# A minibinder for a hydrophobic patch on a CBS domain protein

A phenylalanine stands out on one helix of the target, a CBS domain-containing protein from Methylococcales. Beside it runs a patch of mostly hydrophobic side chains, with lysines and glutamates at the edges. A 69-residue minibinder meets this patch with its first two helices and the loop between them. Plausible as they may be, all the structures and binding effects here are computed, not measured.

Target sequence: MLTKIKVSDYMSTTLVTFTESTNIFEAIKTMVKARITSAPVLNETGQIVGIFSERDCMNIAIDATYNQVMGGSVGEYMSSKVVSIKAESSILEVANRFNSSNIRSFPVYDDDGFVGMISRTDVLRAIAAF

Starting binder: SEREEERELAEALLPLLRRIKREARRQGFSEEEARGILEFFLRILEENFPYYPDYEELVRRMRRVVREQ

Computed backbone of the complex, before any changes:
Amino acid sequence: MLTKIKVSDYMSTTLVTFTESTNIFEAIKTMVKARITSAPVLNETGQIVGIFSERDCMNIAIDATYNQVMGGSVGEYMSSKVVSIKAESSILEVANRFNSSNIRSFPVYDDDGFVGMISRTDVLRAIAAF
Amino acid sequence: SEREEERELAEALLPLLRRIKREARRQGFSEEEARGILEFFLRILEENFPYYPDYEELVRRMRRVVREQ
Repeated sequence: MLTKIKVSDYMSTTLVTFTESTNIFEAIKTMVKARITSAPVLNETGQIVGIFSERDCMNIAIDATYNQVMGGSVGEYMSSKVVSIKAESSILEVANRFNSSNIRSFPVYDDDGFVGMISRTDVLRAIAAF
Repeated sequence: SEREEERELAEALLPLLRRIKREARRQGFSEEEARGILEFFLRILEENFPYYPDYEELVRRMRRVVREQ
């Protein structure tokens, strides 16, 4: 039954992206306005090269505390190990991915590229509606 | 002691929030935008302090920093 519910049915389609040179305060402002907690980072050719998230903001705070440095770019703080999910994947497949990792959100792609983000909360909503 | 450690941690986090506020202003963000950025950081900090004694007092002090000019 969960094998028939698709990621594309529950993913967030707010398509916020950053580049590696995006200022971290601009990125945070954008995430606040869009009410999102993570977004993919794209290179100049549109490929996903990282994820910038709330977790990275803790590292920004730590860096500011110990190194007296405030500011910087998304590329300096992003996670560069990206695991992506196909839009036609089932909610069960994604739930299993969340159970085997500490990742809070995955970028979702199809043949045309980045199409959304799927979170643990989105999976829970799908299960609750089932 | 645990009280002394709590005080030292809170004292480190408050200056951090003030630095974030100052830097947002220096970069030209509006007061509303700067407050949003501070509230974003505050939420992250709050999520990482569930085990501190006097957690509610720490949160109140941090929220005061967000509201100050």

Each step makes substitutions in the reference, the best design so far, and is compared with it.

## The two contact helices

Does the binder bind better with E to Y at position 33 and I to V at position 37? No, it is predicted to bind far worse. In the second helix, E33 lies against the target's K29 and I37 against its I28. The variant has no reliable pose; losing a negative charge near lysine or shortening a hydrophobic contact could each be responsible.

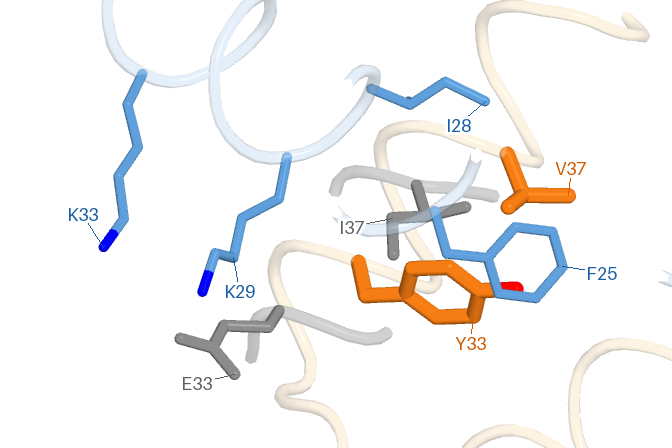
E to Y at 33 and I to V at 37, laid onto the earlier pose near the target's F25, I28, K29 and K33, with old side chains gray, new ones orange and target residues blue. Throughout, dashed lines are the polar contacts of just the one model drawn; the description keeps to bonds found in a majority of the models.

Is the variant with E to D at position 33 and I to L at position 44 a stronger or weaker binder? Stronger, by prediction, and it becomes the reference. D33 still rests on the target's K29 and adds salt bridges to its K29 and K33, suggesting that the shorter acid is better placed. L44 keeps the target's C57 and M58 but leaves E54, while the binder's L45 picks up M58. Either substitution may supply the gain.

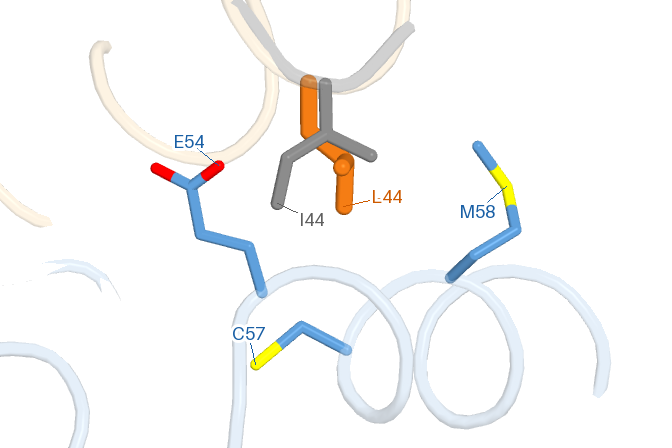
I to L at 44, beside the target's E54, C57 and M58.

Are E to I at position 23 and A to R at position 24 a gain or a loss? Seemingly a large loss in predicted binding. Both first-helix residues touch the target's F25, and E23 also reaches its M70. No dependable pose emerges, perhaps because arginine cannot fit where alanine sits so near the ring.

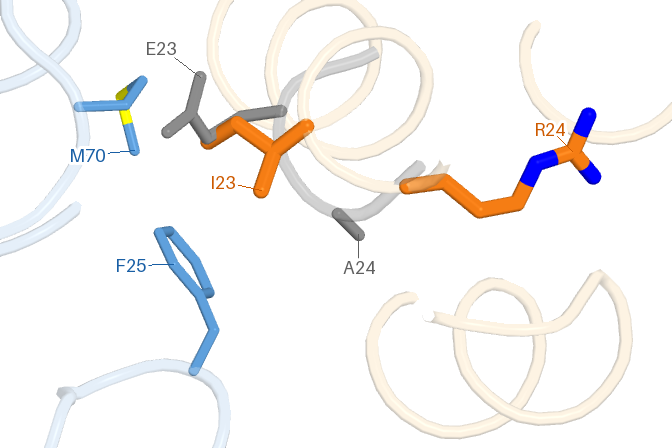
E to I at 23 and A to R at 24, with the target's F25 and M70.

Which way does binding move with F to M at position 40 and L to Y at position 44? Sharply downward, in the model. F40, in the second helix, spans the target's I28, M31, V32, E54 and C57, and L44 covers its C57 and M58. The variant's placement is uncertain. Flexible methionine may replace a flat ring poorly, or tyrosine may crowd its neighbors.

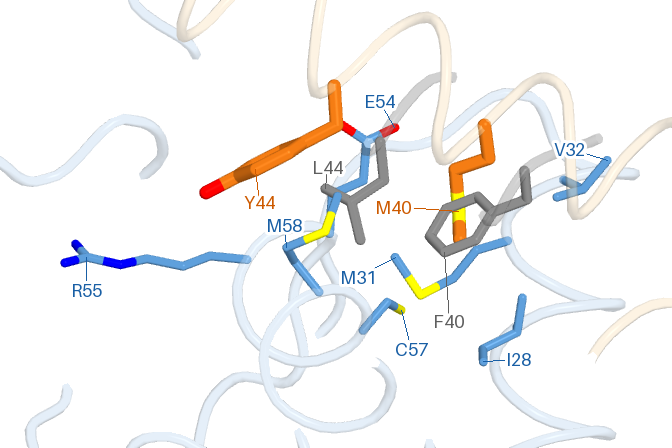
F to M at 40 and L to Y at 44, facing the target's I28, M31, V32, E54, C57 and M58.

What can be expected from F to Q at position 40, R to Q at position 43 and E to K at position 47? A steep predicted decline. The binder's R43 forms a salt bridge with the target's E54, while its E47 sits unfavorably near that same acid. Lysine could relieve the repulsion, but the variant also removes the bridging arginine and puts a polar amide on hydrophobic surface. It finds no convincing pose.

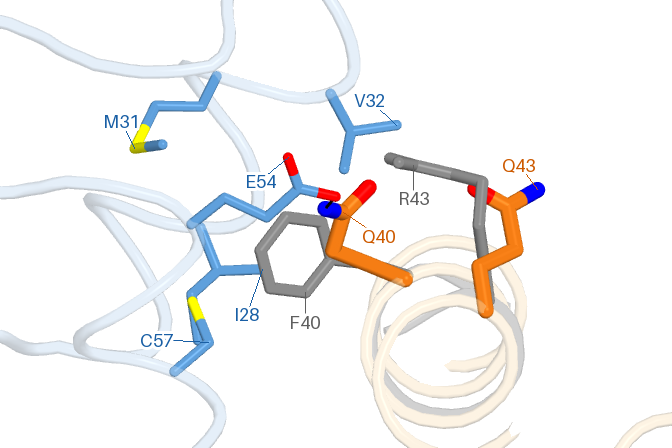
F to Q at 40 and R to Q at 43, near the target's I28, V32, E54 and C57.

## The connecting loop and the first helix

Does the binder bind better with F to Y at position 29 and D to N at position 33? No, the prediction is far worse. The binder's loop residue F29 nestles against the target's F25, E26 and K29. Both substitutions are modest in shape, yet the pose becomes unreliable. Asparagine cannot form D33's salt bridges, though the added hydroxyl at 29 may also matter.

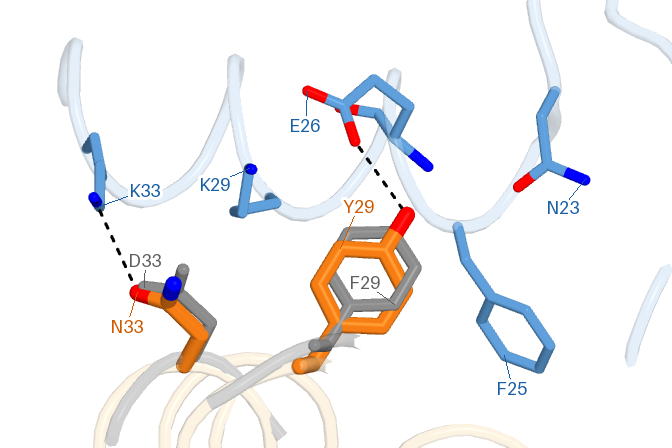
F to Y at 29 and D to N at 33, beside the target's F25, E26, K29 and K33.

Is the variant with R to L at position 19 stronger or weaker? Stronger in the model, so it is the new reference. R19, in the first helix, hydrogen-bonds to the backbone of the target's A64 and Q68 and touches its Q68 and M70. Leucine gives up those bonds and settles against A64 and M70. Nonpolar packing apparently serves better here than a long, charged side chain.

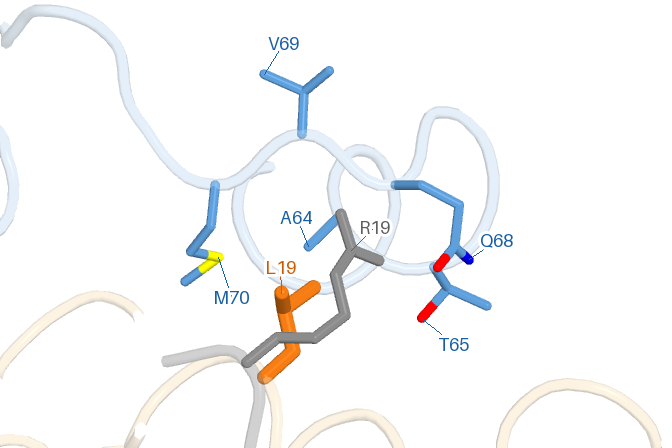
R to L at 19, with the target's A64, Q68 and M70.

Is L to H at position 16 a gain or a loss? Seemingly a heavy loss, as computed. One turn from position 19, L16 rests on the target's A61. Histidine touches its A64 and T65 instead, and the polar ring is probably a poor match for this alanine-lined surface.

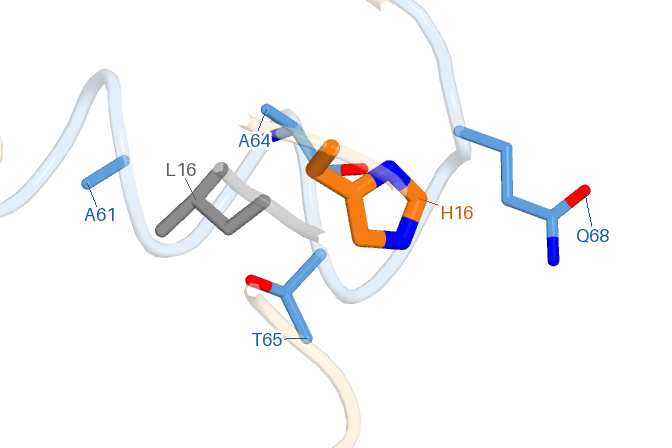
L to H at 16, near the target's A61, A64 and T65.

Which way does binding move with L to M at position 9 and D to F at position 33? Far downward, by prediction, with no trustworthy pose. L9, early in the first helix, only grazes the target's M58 and T65. The likelier cause is position 33, where phenylalanine offers the target's lysines no charge, but the two effects are not separated.

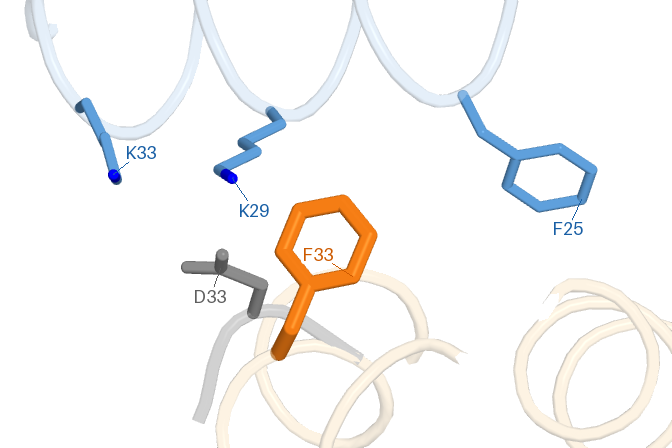
D to F at 33, by the target's F25, K29 and K33.

## The central patch and its surroundings

What can be expected from I to W at position 20, F to R at position 29 and F to V at position 40? A large decline in modelled binding. Tryptophan adds bulk where the binder's I20 meets the target's M70, arginine brings positive charge toward the target's K29, and valine shrinks the broad contact at 40. Any of these could explain why no clear pose remains.

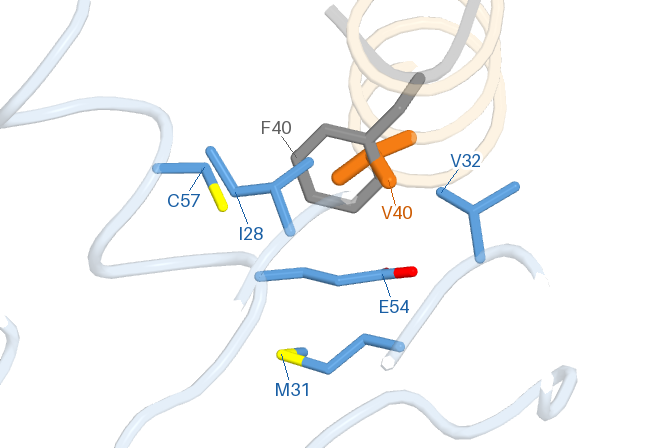
F to V at 40, opposite the target's I28, M31, V32, E54 and C57.

Does the binder bind better with L to A at position 38 and E to R at position 39? No, it is predicted to bind about the same, and the reference stands. Neither second-helix position touches the target consistently, before or after, which may be why even a charge reversal is tolerated.

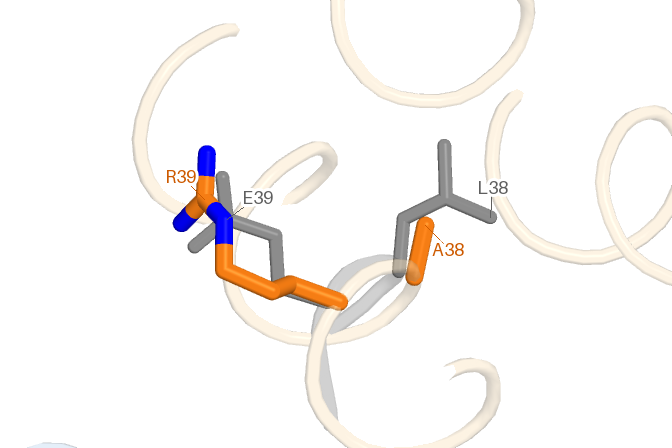
L to A at 38 and E to R at 39, with no target residue close enough to draw.

Is the variant with E to Y at position 23 and Q to L at position 27 stronger or weaker? Much weaker, by prediction. At the end of the first helix, Q27 hydrogen-bonds to the target's N23, whereas leucine merely brushes its E26. Y23 keeps the target's M70, but binder positions 23, 24 and 27 all lose F25. Uncovering that ring and losing the hydrogen bond probably both cost something.

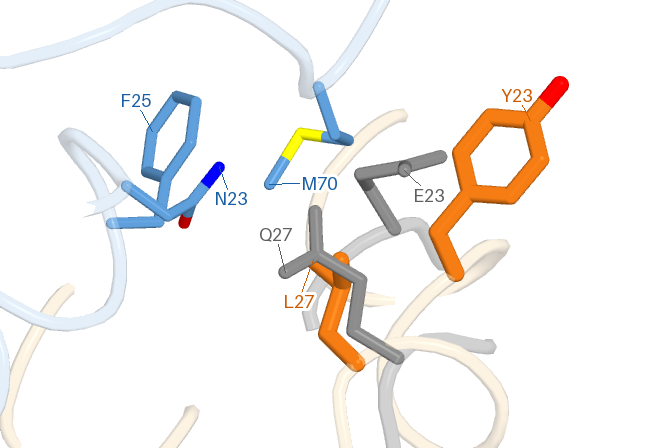
E to Y at 23 and Q to L at 27, around the target's N23, F25 and M70.

Is F to L at position 41 a gain or a loss? Seemingly a large predicted loss. F41 reaches from the second helix to the target's I28, C57, A61 and M70, while leucine scarcely meets C57. The binder's L16 gains the target's A64, but its E23 loses M70 and its L44 loses C57. Leucine appears too small to span this space.

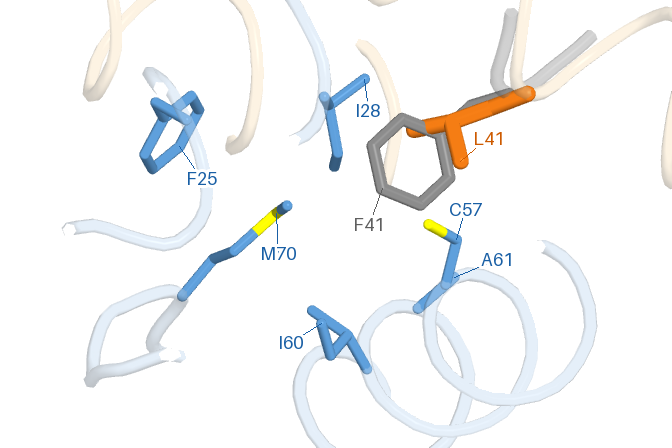
F to L at 41, among the target's I28, C57, A61 and M70.

Which way does binding move with F to V at position 41 and N to M at position 48? Downward, in the model. Valine makes no lasting target contact, again suggesting too little reach. Methionine at 48, further along the helix, touches the target's M58 just as asparagine does. The contacts do not explain why this loss is milder than with leucine at 41.

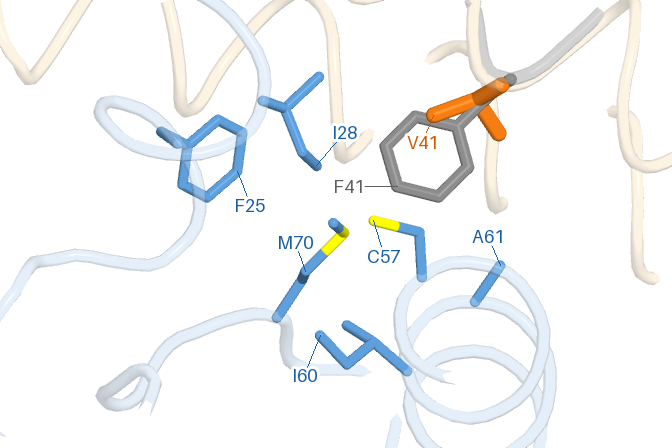
F to V at 41, facing the target's I28, C57, A61 and M70.

What can be expected from L to H at position 16, F to L at position 40 and L to F at position 45? A major predicted decline. H16 now retains the target's A61 and hydrogen-bonds to its T65, but L40 loses the target's I28 and M31. F45 only skims its M58, as leucine does. The binder's E47 no longer sits near the target's E54, yet that brings no rescue. Histidine at 16 is harmful alone, so the share of the other two is unclear.

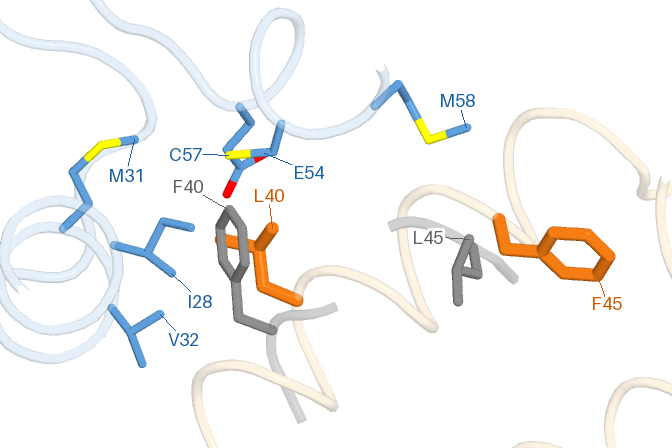
F to L at 40 and L to F at 45, near the target's I28, M31, V32 and M58.

Does the binder bind better with L to I at position 17 and F to Y at position 41? No, the prediction is about the same, and neither is kept. Position 17, in the first helix, stays off the target. Y41 preserves the ring's contacts and adds a hydrogen bond to the backbone of the target's C57. That may be offset by the binder's A24 losing the target's F25 and its L44 losing C57.

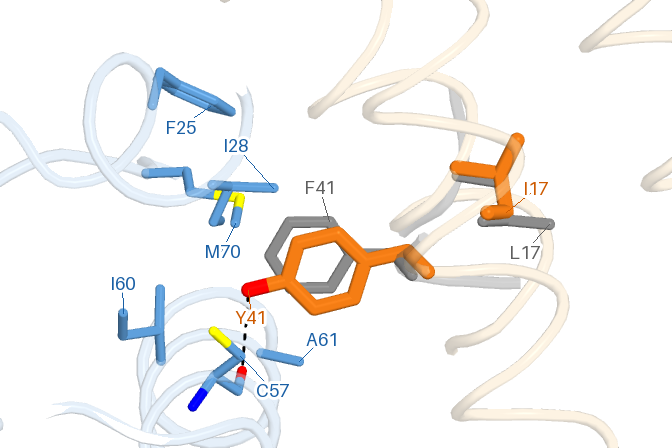
L to I at 17 and F to Y at 41, with the target's I28, C57, A61 and M70.

## Positions away from the contact face

Is the variant with L to M at position 17, Y to K at position 55 and E to D at position 57 stronger or weaker? Stronger, as modelled, and it becomes the reference. Neither position 17 nor the two third-helix positions touch the target consistently, and the binder's I37 even loses a contact with the target's K29. The contacts do not explain the gain, which might come from the binder's own fold.

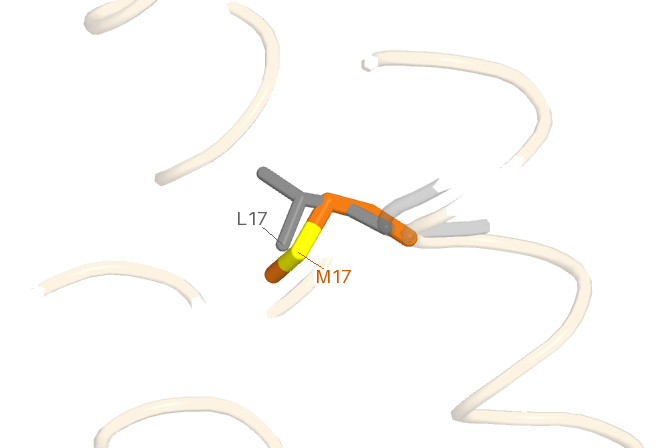
L to M at 17, with no target residue close enough to draw.

## What the target wants

The best design carries M17, L19, D33, L44, K55 and D57, and is predicted to bind far better than the start, with a confidently modelled interface.

Final binder: SEREEERELAEALLPLMRLIKREARRQGFSEEDARGILEFFLRLLEENFPYYPDKEDLVRRMRRVVREQ

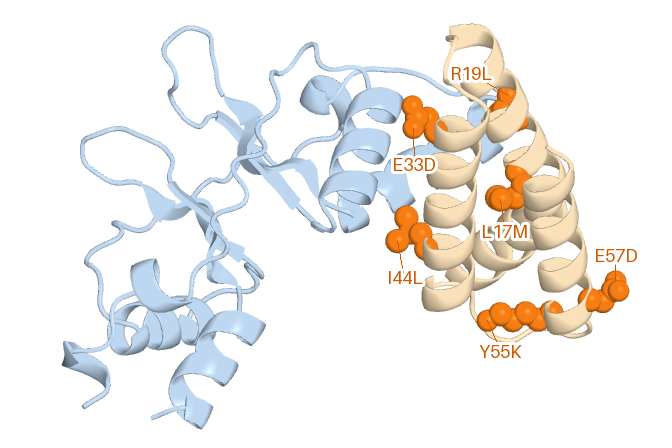
The whole final complex, with the target pale blue, the binder pale orange and side chains that differ from the start as orange spheres.

The predictions favor a hydrophobic center built on aromatic rings at binder positions 40 and 41, over the target's I28, V32, C57 and M70. Position 41 has the clearest evidence: tyrosine is tolerated there, while smaller aliphatic residues lose contact. Every replacement of F40 fares badly, though always alongside other substitutions. Around the rings, leucines suit binder positions 16 and 19, facing the target's A61 and its V69–M70 loop, and position 44, facing its M58.

At the edges, the favored design covers the target's F25 with the binder's E23, small A24, F29 and I37. It pairs the binder's D33 with the target's K29 and K33, its R43 with the target's E54, and its Q27 with the target's N23. The predictions argue against histidine at 16 and against shrinking 41. Less directly, they also discourage shrinking 40, removing the acid at 33 and disturbing the packing around the target's F25.